Minibinder design against a Peptoniphilus VOC domain-containing protein

The target was a VOC domain-containing protein from Peptoniphilus, possibly a single domain of it.

Target sequence: MTPLTMTLGVEDVQSALYFYGDLFPVEINERQEKEGEILSARLTLFHIPFELVRDPRGPLADNGGITFTVEVEEDHLETLYDDALERDALPLLEPCFSGDGTLKTALFLDPFGFKWALTATVRC

Starting binder sequence: SQPNAPPIPVPWPYEGGRLTIDIRVRTADGEEIESFEVVLVGNESLEYQPEVSEELAGKDNIAIYDFEAEDEDGEVTRLTMTIDFN

In silico complex, binder last:
């Protein structure tokens, strides 16, 4: 039997739940709290199950090597990128087209140290 | 290896349905290292603790996890997670 739980460390679980819930398809399944602080949460992100756990080391030590890549609709990509930046993400690559014009790509660093690559196939 | 913690069940809230999750782990040059298929039906709990290890990353210290979830209506959702151990 192969269990499926991907565990991601973030400095502040509640802030991460707000950020991802505002940007992406998210369902929150379970939370573990202590003294008013969320220590861990189970969620689905794009229907994939993950667990967020509080890691006081902050977003830069262990998360900076992780990049999520997701395909989105071309006409949604710039809105999603802008929404992420409004929520304190840092721009890494503004929405741009590939050299042959078939792909649109944007890249941002979320507040928890994960990179997100948004990709879209350009419609002819 | 880092991920020795016991697996924690993630309840599947998709009641009455079926979800197939295909997980492929590959190196930066595209060599597949492992693959898994998990099928959720109804309210079954799902446990998966992927091995996150520099040994999976090969020489370039990069591991790529391709997730593909397909529901019973044939709708597919994809997510890729790239881990750079450098």
């Amino acid at each position: 039997m192969t269990p499926l739980t991907m565990t991601l460390g973030v400095e502040d679980v509640q802030s991460a739940l707000y950020f991802y819930g505002d940007l992406f398809p998210v369902e929150i399944n379970e939370r573990q709290e202590k003294e008013g602080e969320i220590l861990s949460a189970r969620l689905t992100l794009f229907h994939i199950p993950f667990e967020l756990v509080r890691d006081p080391r902050g977003p830069l030590a262990d998360n900076g090597g992780i990049t999520f890549t997701v395909e989105v609709e071309e006409d949604h990509l710039e809105t999603l990128y802008d929404d992420a930046l409004e929520r304190d993400a840092l721009p890494l690559l503004e929405p741009c087209f590939s050299g042959d014009g078939t792909l649109k790509t944007a890249l941002f660093l979320d507040p928890f140290g994960f990179k997100w690559a948004l990709t879209a196939t350009v419609r002819c | 290896s880092q991920p020795n913690a016991p697996p924690i069940p993630v309840p599947w809230p998709y009641e009455g349905g079926r979800l197939t999750i295909d997980i492929r782990v590959r190196t930066a040059d595209g060599e597949e290292i492992e693959s898994f298929e998990v099928v959720l039906v109804g309210n079954e709990s799902l446990e998966y603790q992927p091995e996150v290890s520099e040994e999976l990353a090969g020489k370039d210290n990069i591991a790529i996890y391709d997730f593909e979830a397909e529901d019973e209506d044939g709708e597919v959702t994809r997510l890729t997670m790239t881990i750079d151990f450098n």

All structures and binding effects below were predicted by a model, and experiments might show otherwise.

The first variant combined P11N, T77A and L79T. Binder P11 had no regular contact, while in the binder's sixth strand T77 lay against target F46 and H47, and L79 against target F50 and F68. The result was a large predicted loss, with no reliable binding pose. Shrinking two interface side chains probably left the target's aromatic rings poorly covered.

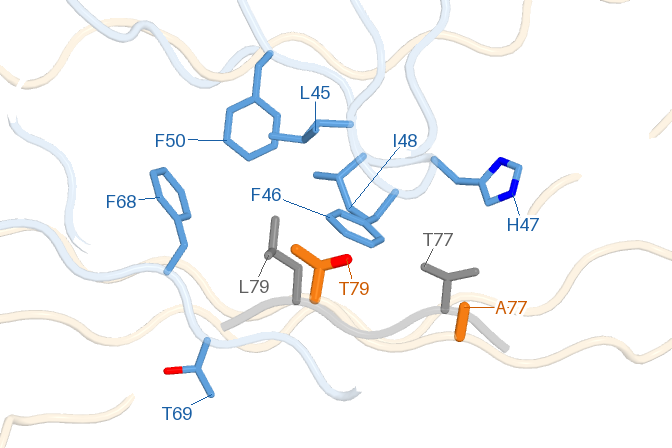
L79T and T77A near target F46, H47, F50 and F68, with old side chains in gray, new ones in orange and target residues in blue. These views use one predicted model apiece and draw its polar contacts as dashes; the text goes by what most predictions agree on, which may be fewer bonds.

Y65R and R78A changed a tyrosine with no lasting target contact and an arginine that only grazed target V70. A large predicted loss followed, and the binder could not be placed with confidence. The old contacts did not explain this.

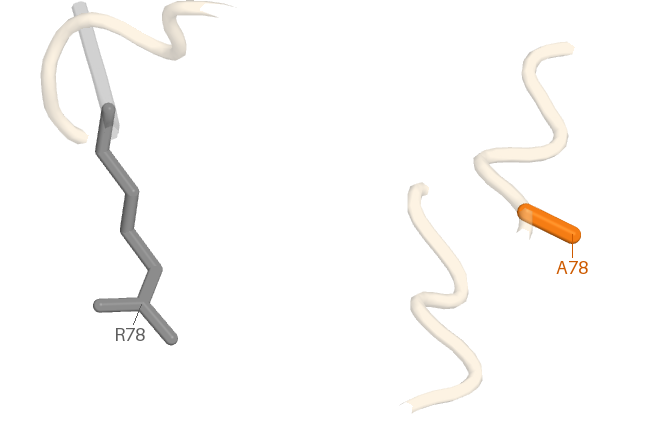
R78A, with no target residue close enough to draw.

P11F and D60S replaced residues in the first strand and a loop, neither in steady contact with the target. They gave a predicted gain and became part of the parent sequence, the best design so far. The binder shifted, and F11 settled against target R42, P49 and F50, while S60 stayed clear. Binder P7 and P9 picked up contacts along target L4 to M6, as I23 and Y48 left target L4. The added aromatic surface plausibly helped, though the two mutations were not separated.

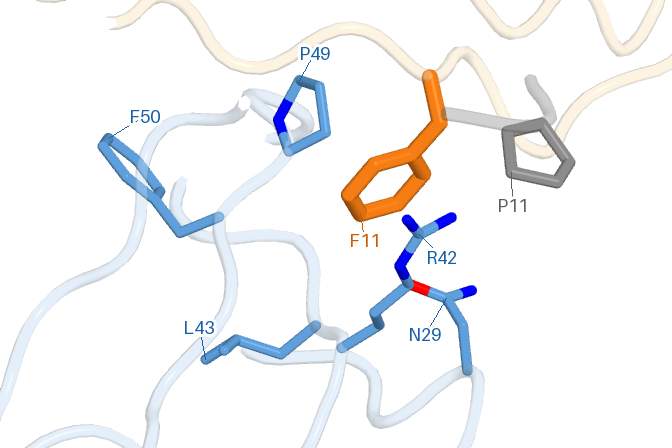
P11F beside target R42, P49 and F50.

Next came A5P, in a loop with no target contact, and T77Y, at a threonine that now touched only target F46. This pair produced a predicted gain and was carried forward. P5 made no contact, but Y77 covered both target F46 and H47, whose rings may suit an aromatic partner. The binder's front segment also rearranged, with I8 meeting target M6, W12 meeting target H47 and P13 meeting target P49, while P7 and P9 gave up their recent contacts.

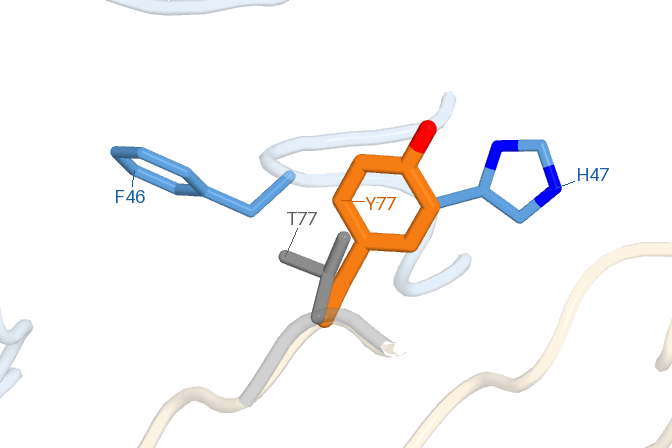
T77Y beside target F46 and H47.

A69K and D84G altered a fifth-strand alanine resting on target H47 and an aspartate whose backbone hydrogen-bonded to target G65. The model returned a predicted loss. G84 kept the hydrogen bond, but K69 only brushed target H47 and I48, and the binder moved, losing the contacts of I8, W12 and P13. Lysine may have been too long for the site, or glycine may have loosened the strand.

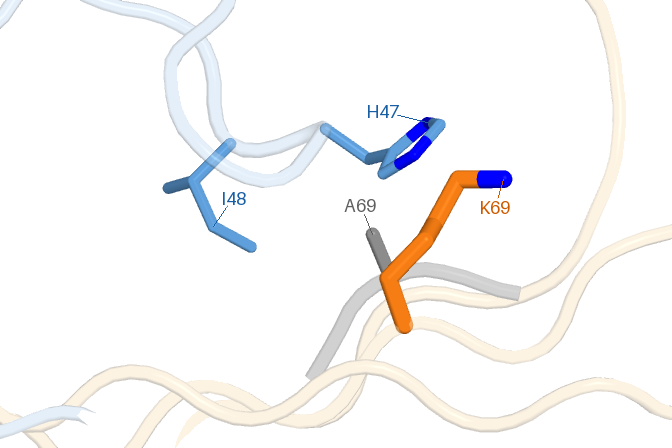
A69K beside target H47 and I48.

Y14G and D71Q changed two binder residues that both leaned on target H47. Together they led to a predicted loss. Q71 still reached the histidine, but G14 did not, and W12 also left it as the pose changed. Removing the tyrosine ring probably weakened the cluster around target H47, and new backbone hydrogen bonds to target P3 and L4 did not compensate.

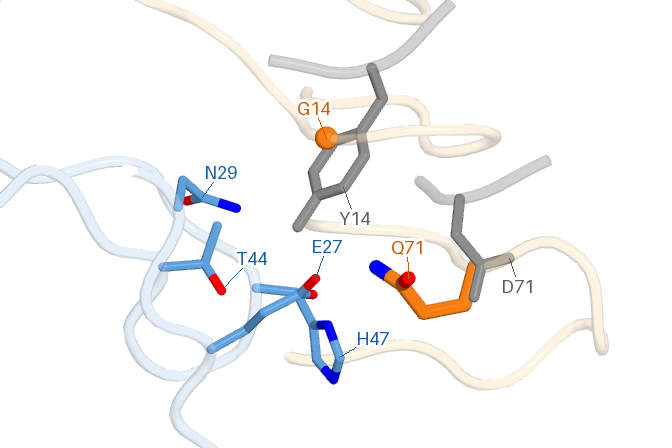
Y14G and D71Q near target E27, T44 and H47.

In the F67D and E68Q variant, the original phenylalanine had contacted target M6 and I48, and the glutamate had no regular partner. The outcome was a large predicted loss with no dependable pose. Putting a short, charged side chain against two hydrophobic residues was the likelier cause.

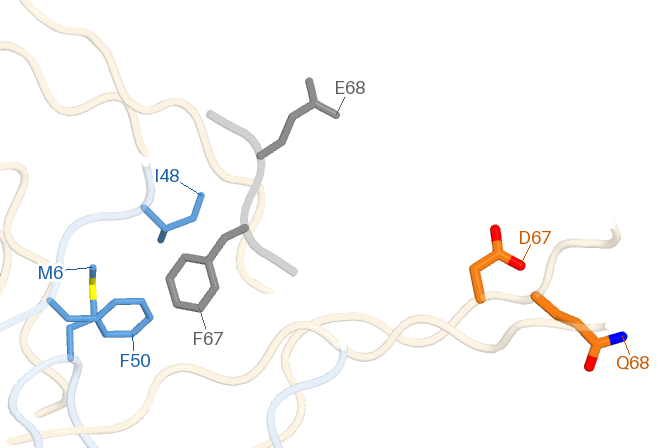
F67D and E68Q near target M6, I48 and F50.

A69E and D84E revisited the alanine on target H47 and the aspartate bonded to the backbone of target G65. A large predicted loss resulted. E84 retained that bond and also lay against the glycine, but E69 hardly reached target H47 or I48. Binder W12 and P13 lost their contacts, and F67 left target M6. As with lysine, a long charged residue at 69 seemed to disturb its neighbors.

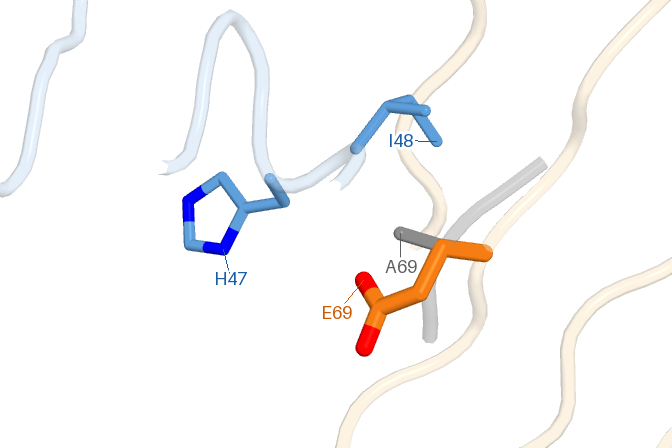
A69E beside target H47 and I48.

P3L, E31D and L56D all fell in binder loops without steady target contacts. They brought a predicted gain, and all three joined the parent sequence. The new residues did not engage the target either. Binder Y77 added a contact with target P25 and I83 lost its contact with target I66, but these changes offered no clear explanation.

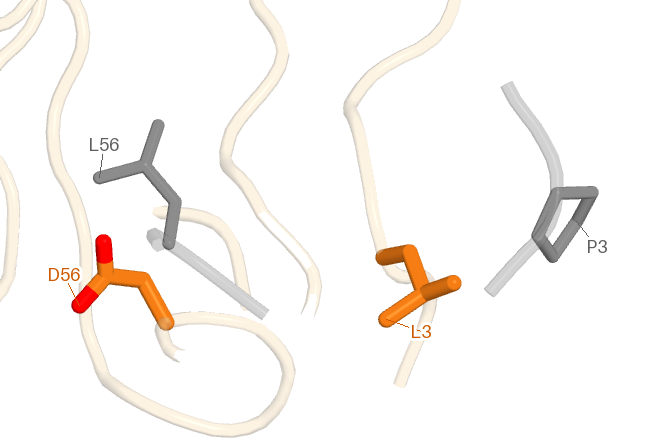
P3L and L56D, with no target residue close enough to draw.

F67Q, Y77S and I83L were tested together. In the parent sequence, F67 sat on target I48, Y77 spanned target P25, F46 and H47, and I83 skimmed target G65 and I66. The combination caused a large predicted loss. In a shifted pose, Q67 still met target I48 and L83 met target I66. S77 hydrogen-bonded to the backbone of target F46 but no longer reached target P25 or H47. Small or polar groups apparently could not replace the two aromatic rings.

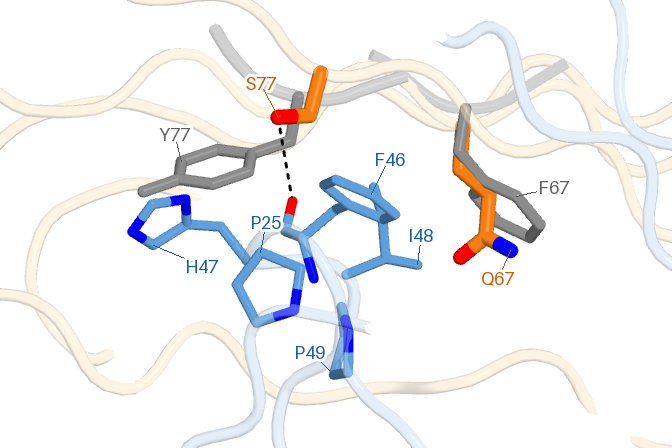
Y77S and F67Q near target P25, F46, H47 and I48.

L79M and M81L exchanged two hydrophobic residues of the sixth strand. L79 had nestled among target F46, I48, F50 and F68, and M81 among target M6, I66 and F68. The swap came out as a large predicted loss. M79 additionally reached target L45 and V70, but L81 lost target M6. The binder moved, breaking the backbone hydrogen bond from P9 to target M6 and pulling W12 and Y14 off target H47. Side-chain shape seemed to matter here as well as hydrophobicity.

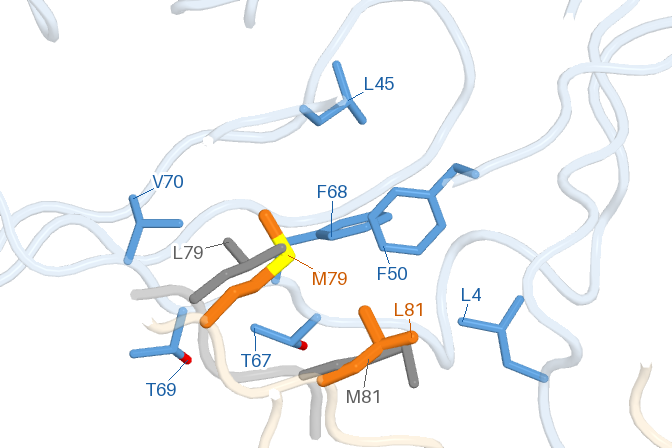
L79M and M81L near target L45, F50, F68 and V70.

Another variant paired A69V, at the alanine touching target H47, with D84E, at the aspartate lying against and backbone-bonded to target G65. This gave a large predicted loss. E84 kept only the hydrogen bond, V69 met target I48 instead of H47, and W12 and Y14 left the histidine as the binder shifted. Position 69 may have had room only for a small residue, although every substitution there came with a change at 84, and both large losses shared D84E.

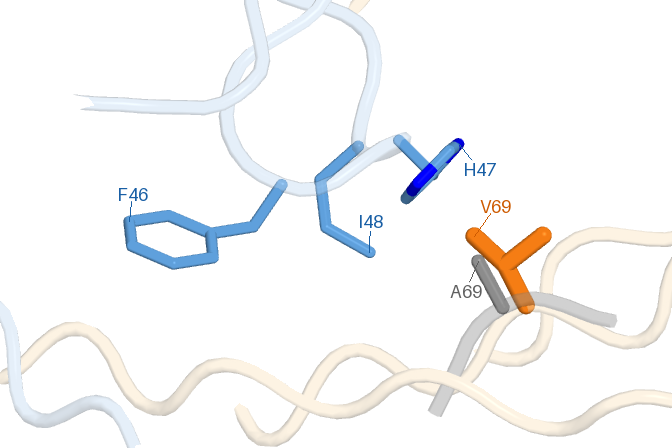
A69V beside target F46, H47 and I48.

P9A and L79E affected separate parts of the interface. Binder P9 now lay on target L4 and T5, with a backbone hydrogen bond to target M6, and L79 filled the hydrophobic patch around target F50. The model gave a large predicted loss and no trustworthy pose. Burying a carboxylate among phenylalanines and an isoleucine was probably costly, and removing the proline may have added to the cost.

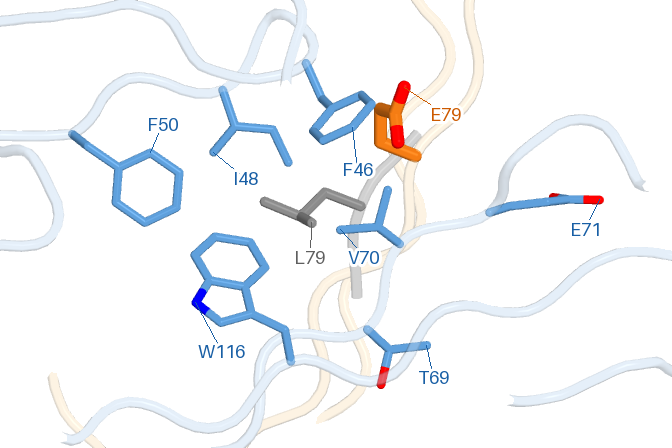
L79E near target F46, I48, F50 and W116.

P9L, Y14I and L79V replaced the proline on target L4 to M6, the tyrosine on target H47 and the leucine in the hydrophobic patch. These amounted to a large predicted loss. L9 touched only target M6, without the backbone bond, and I14 stayed on target H47. V79 kept target F46 and I48 and added target V70, but missed target F50 and F68. Valine was probably too short to fill the patch, though the weakened first strand could also have contributed.

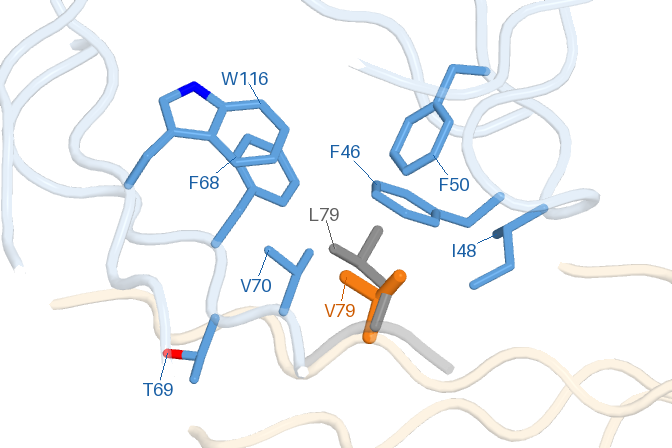
L79V near target F46, I48, F50, F68 and V70.

F11M and D71E changed a phenylalanine that by now rested on target P3 and an aspartate next to target H47. A predicted loss was the result. M11 touched target P3 and L4, and E71 gained a hydrogen bond to target H47, but W12 and Y14 lost the histidine and Y77 lost target P25. The new polar bond seemingly did not make up for the aromatic packing.

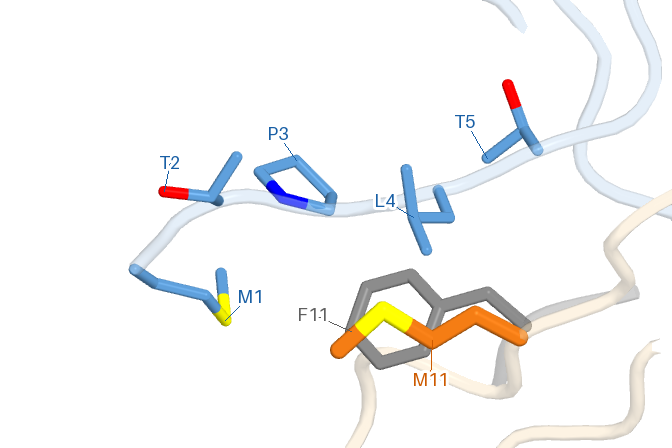
F11M beside target P3 and L4.

F11L, Y14N and Y77S removed three aromatic rings, which had contacted target P3, target H47, and target P25, F46 and H47, respectively. The variant showed a predicted loss. L11 stayed on target P3 and S77 on target F46 and H47, but N14 made no steady contact, and W12 and D71 came off the histidine. Thinner packing around target H47 was again a likely reason.

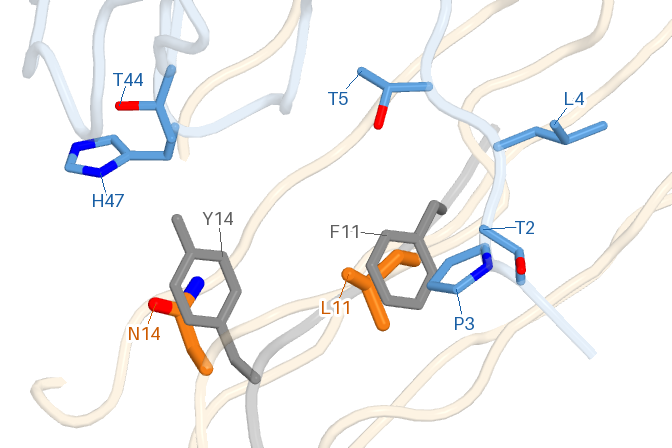
F11L and Y14N near target P3, T44 and H47.

F11R and F67Q substituted the phenylalanines lying on target P3 and I48. They ended in a large predicted loss. Q67 remained on target I48, but in the shifted pose R11 came close to target R42, and binder P9 lost its backbone bond to target M6. Repulsion between the arginines probably compounded the effect of a polar residue at 67.

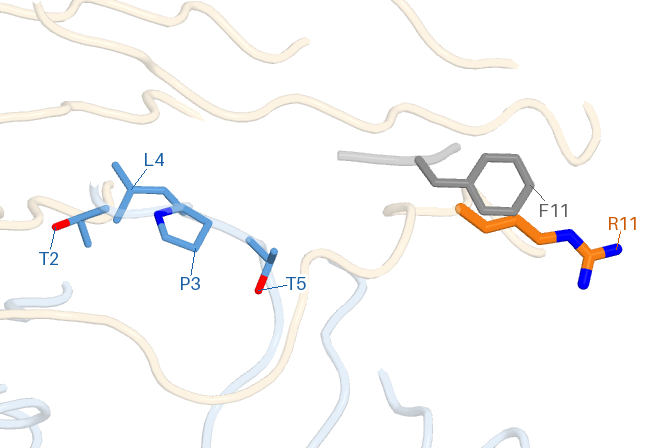
F11R near target T2, P3, L4 and T5.

The best design carried P3L, A5P, P11F, E31D, L56D, D60S and T77Y. It showed a large predicted gain over the starting binder, and its interface was modelled with confidence.

Best binder sequence: SQLNPPPIPVFWPYEGGRLTIDIRVRTADGDEIESFEVVLVGNESLEYQPEVSEEDAGKSNIAIYDFEAEDEDGEVYRLTMTIDFN

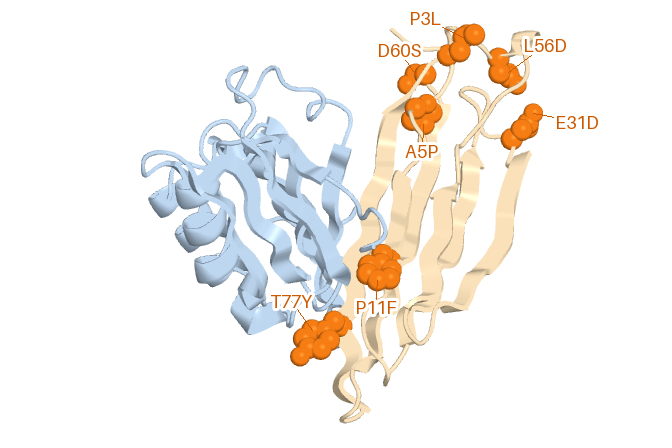
The final complex, with the target in pale blue, the binder in pale orange and side chains that differ from the start as orange spheres.

Overall, the predictions favored a binder that paired strands with the target, through backbone hydrogen bonds from T80, T82 and D84 to target T69, T67 and G65, and from P9 to target M6. Beside this pairing, they favored well-fitted hydrophobic side chains: leucine at 79 for target F46, I48, F50 and F68, methionine at 81 for target M6, I66 and F68, and phenylalanine at 67 for target I48. Target H47 was best surrounded by aromatic W12, Y14 and Y77, together with a small A69 and D71, while F11 on target P3 and P9 on target L4 and T5 supported the first strand.

The predictions disfavored polar or charged residues at 67 and 79, reshaping 79 and 81, larger residues at 69, loss of the aromatic rings at 11, 14 and 77, and positive charge near target R42. Because every variant combined mutations, these preferences remained inferences from the overall pattern.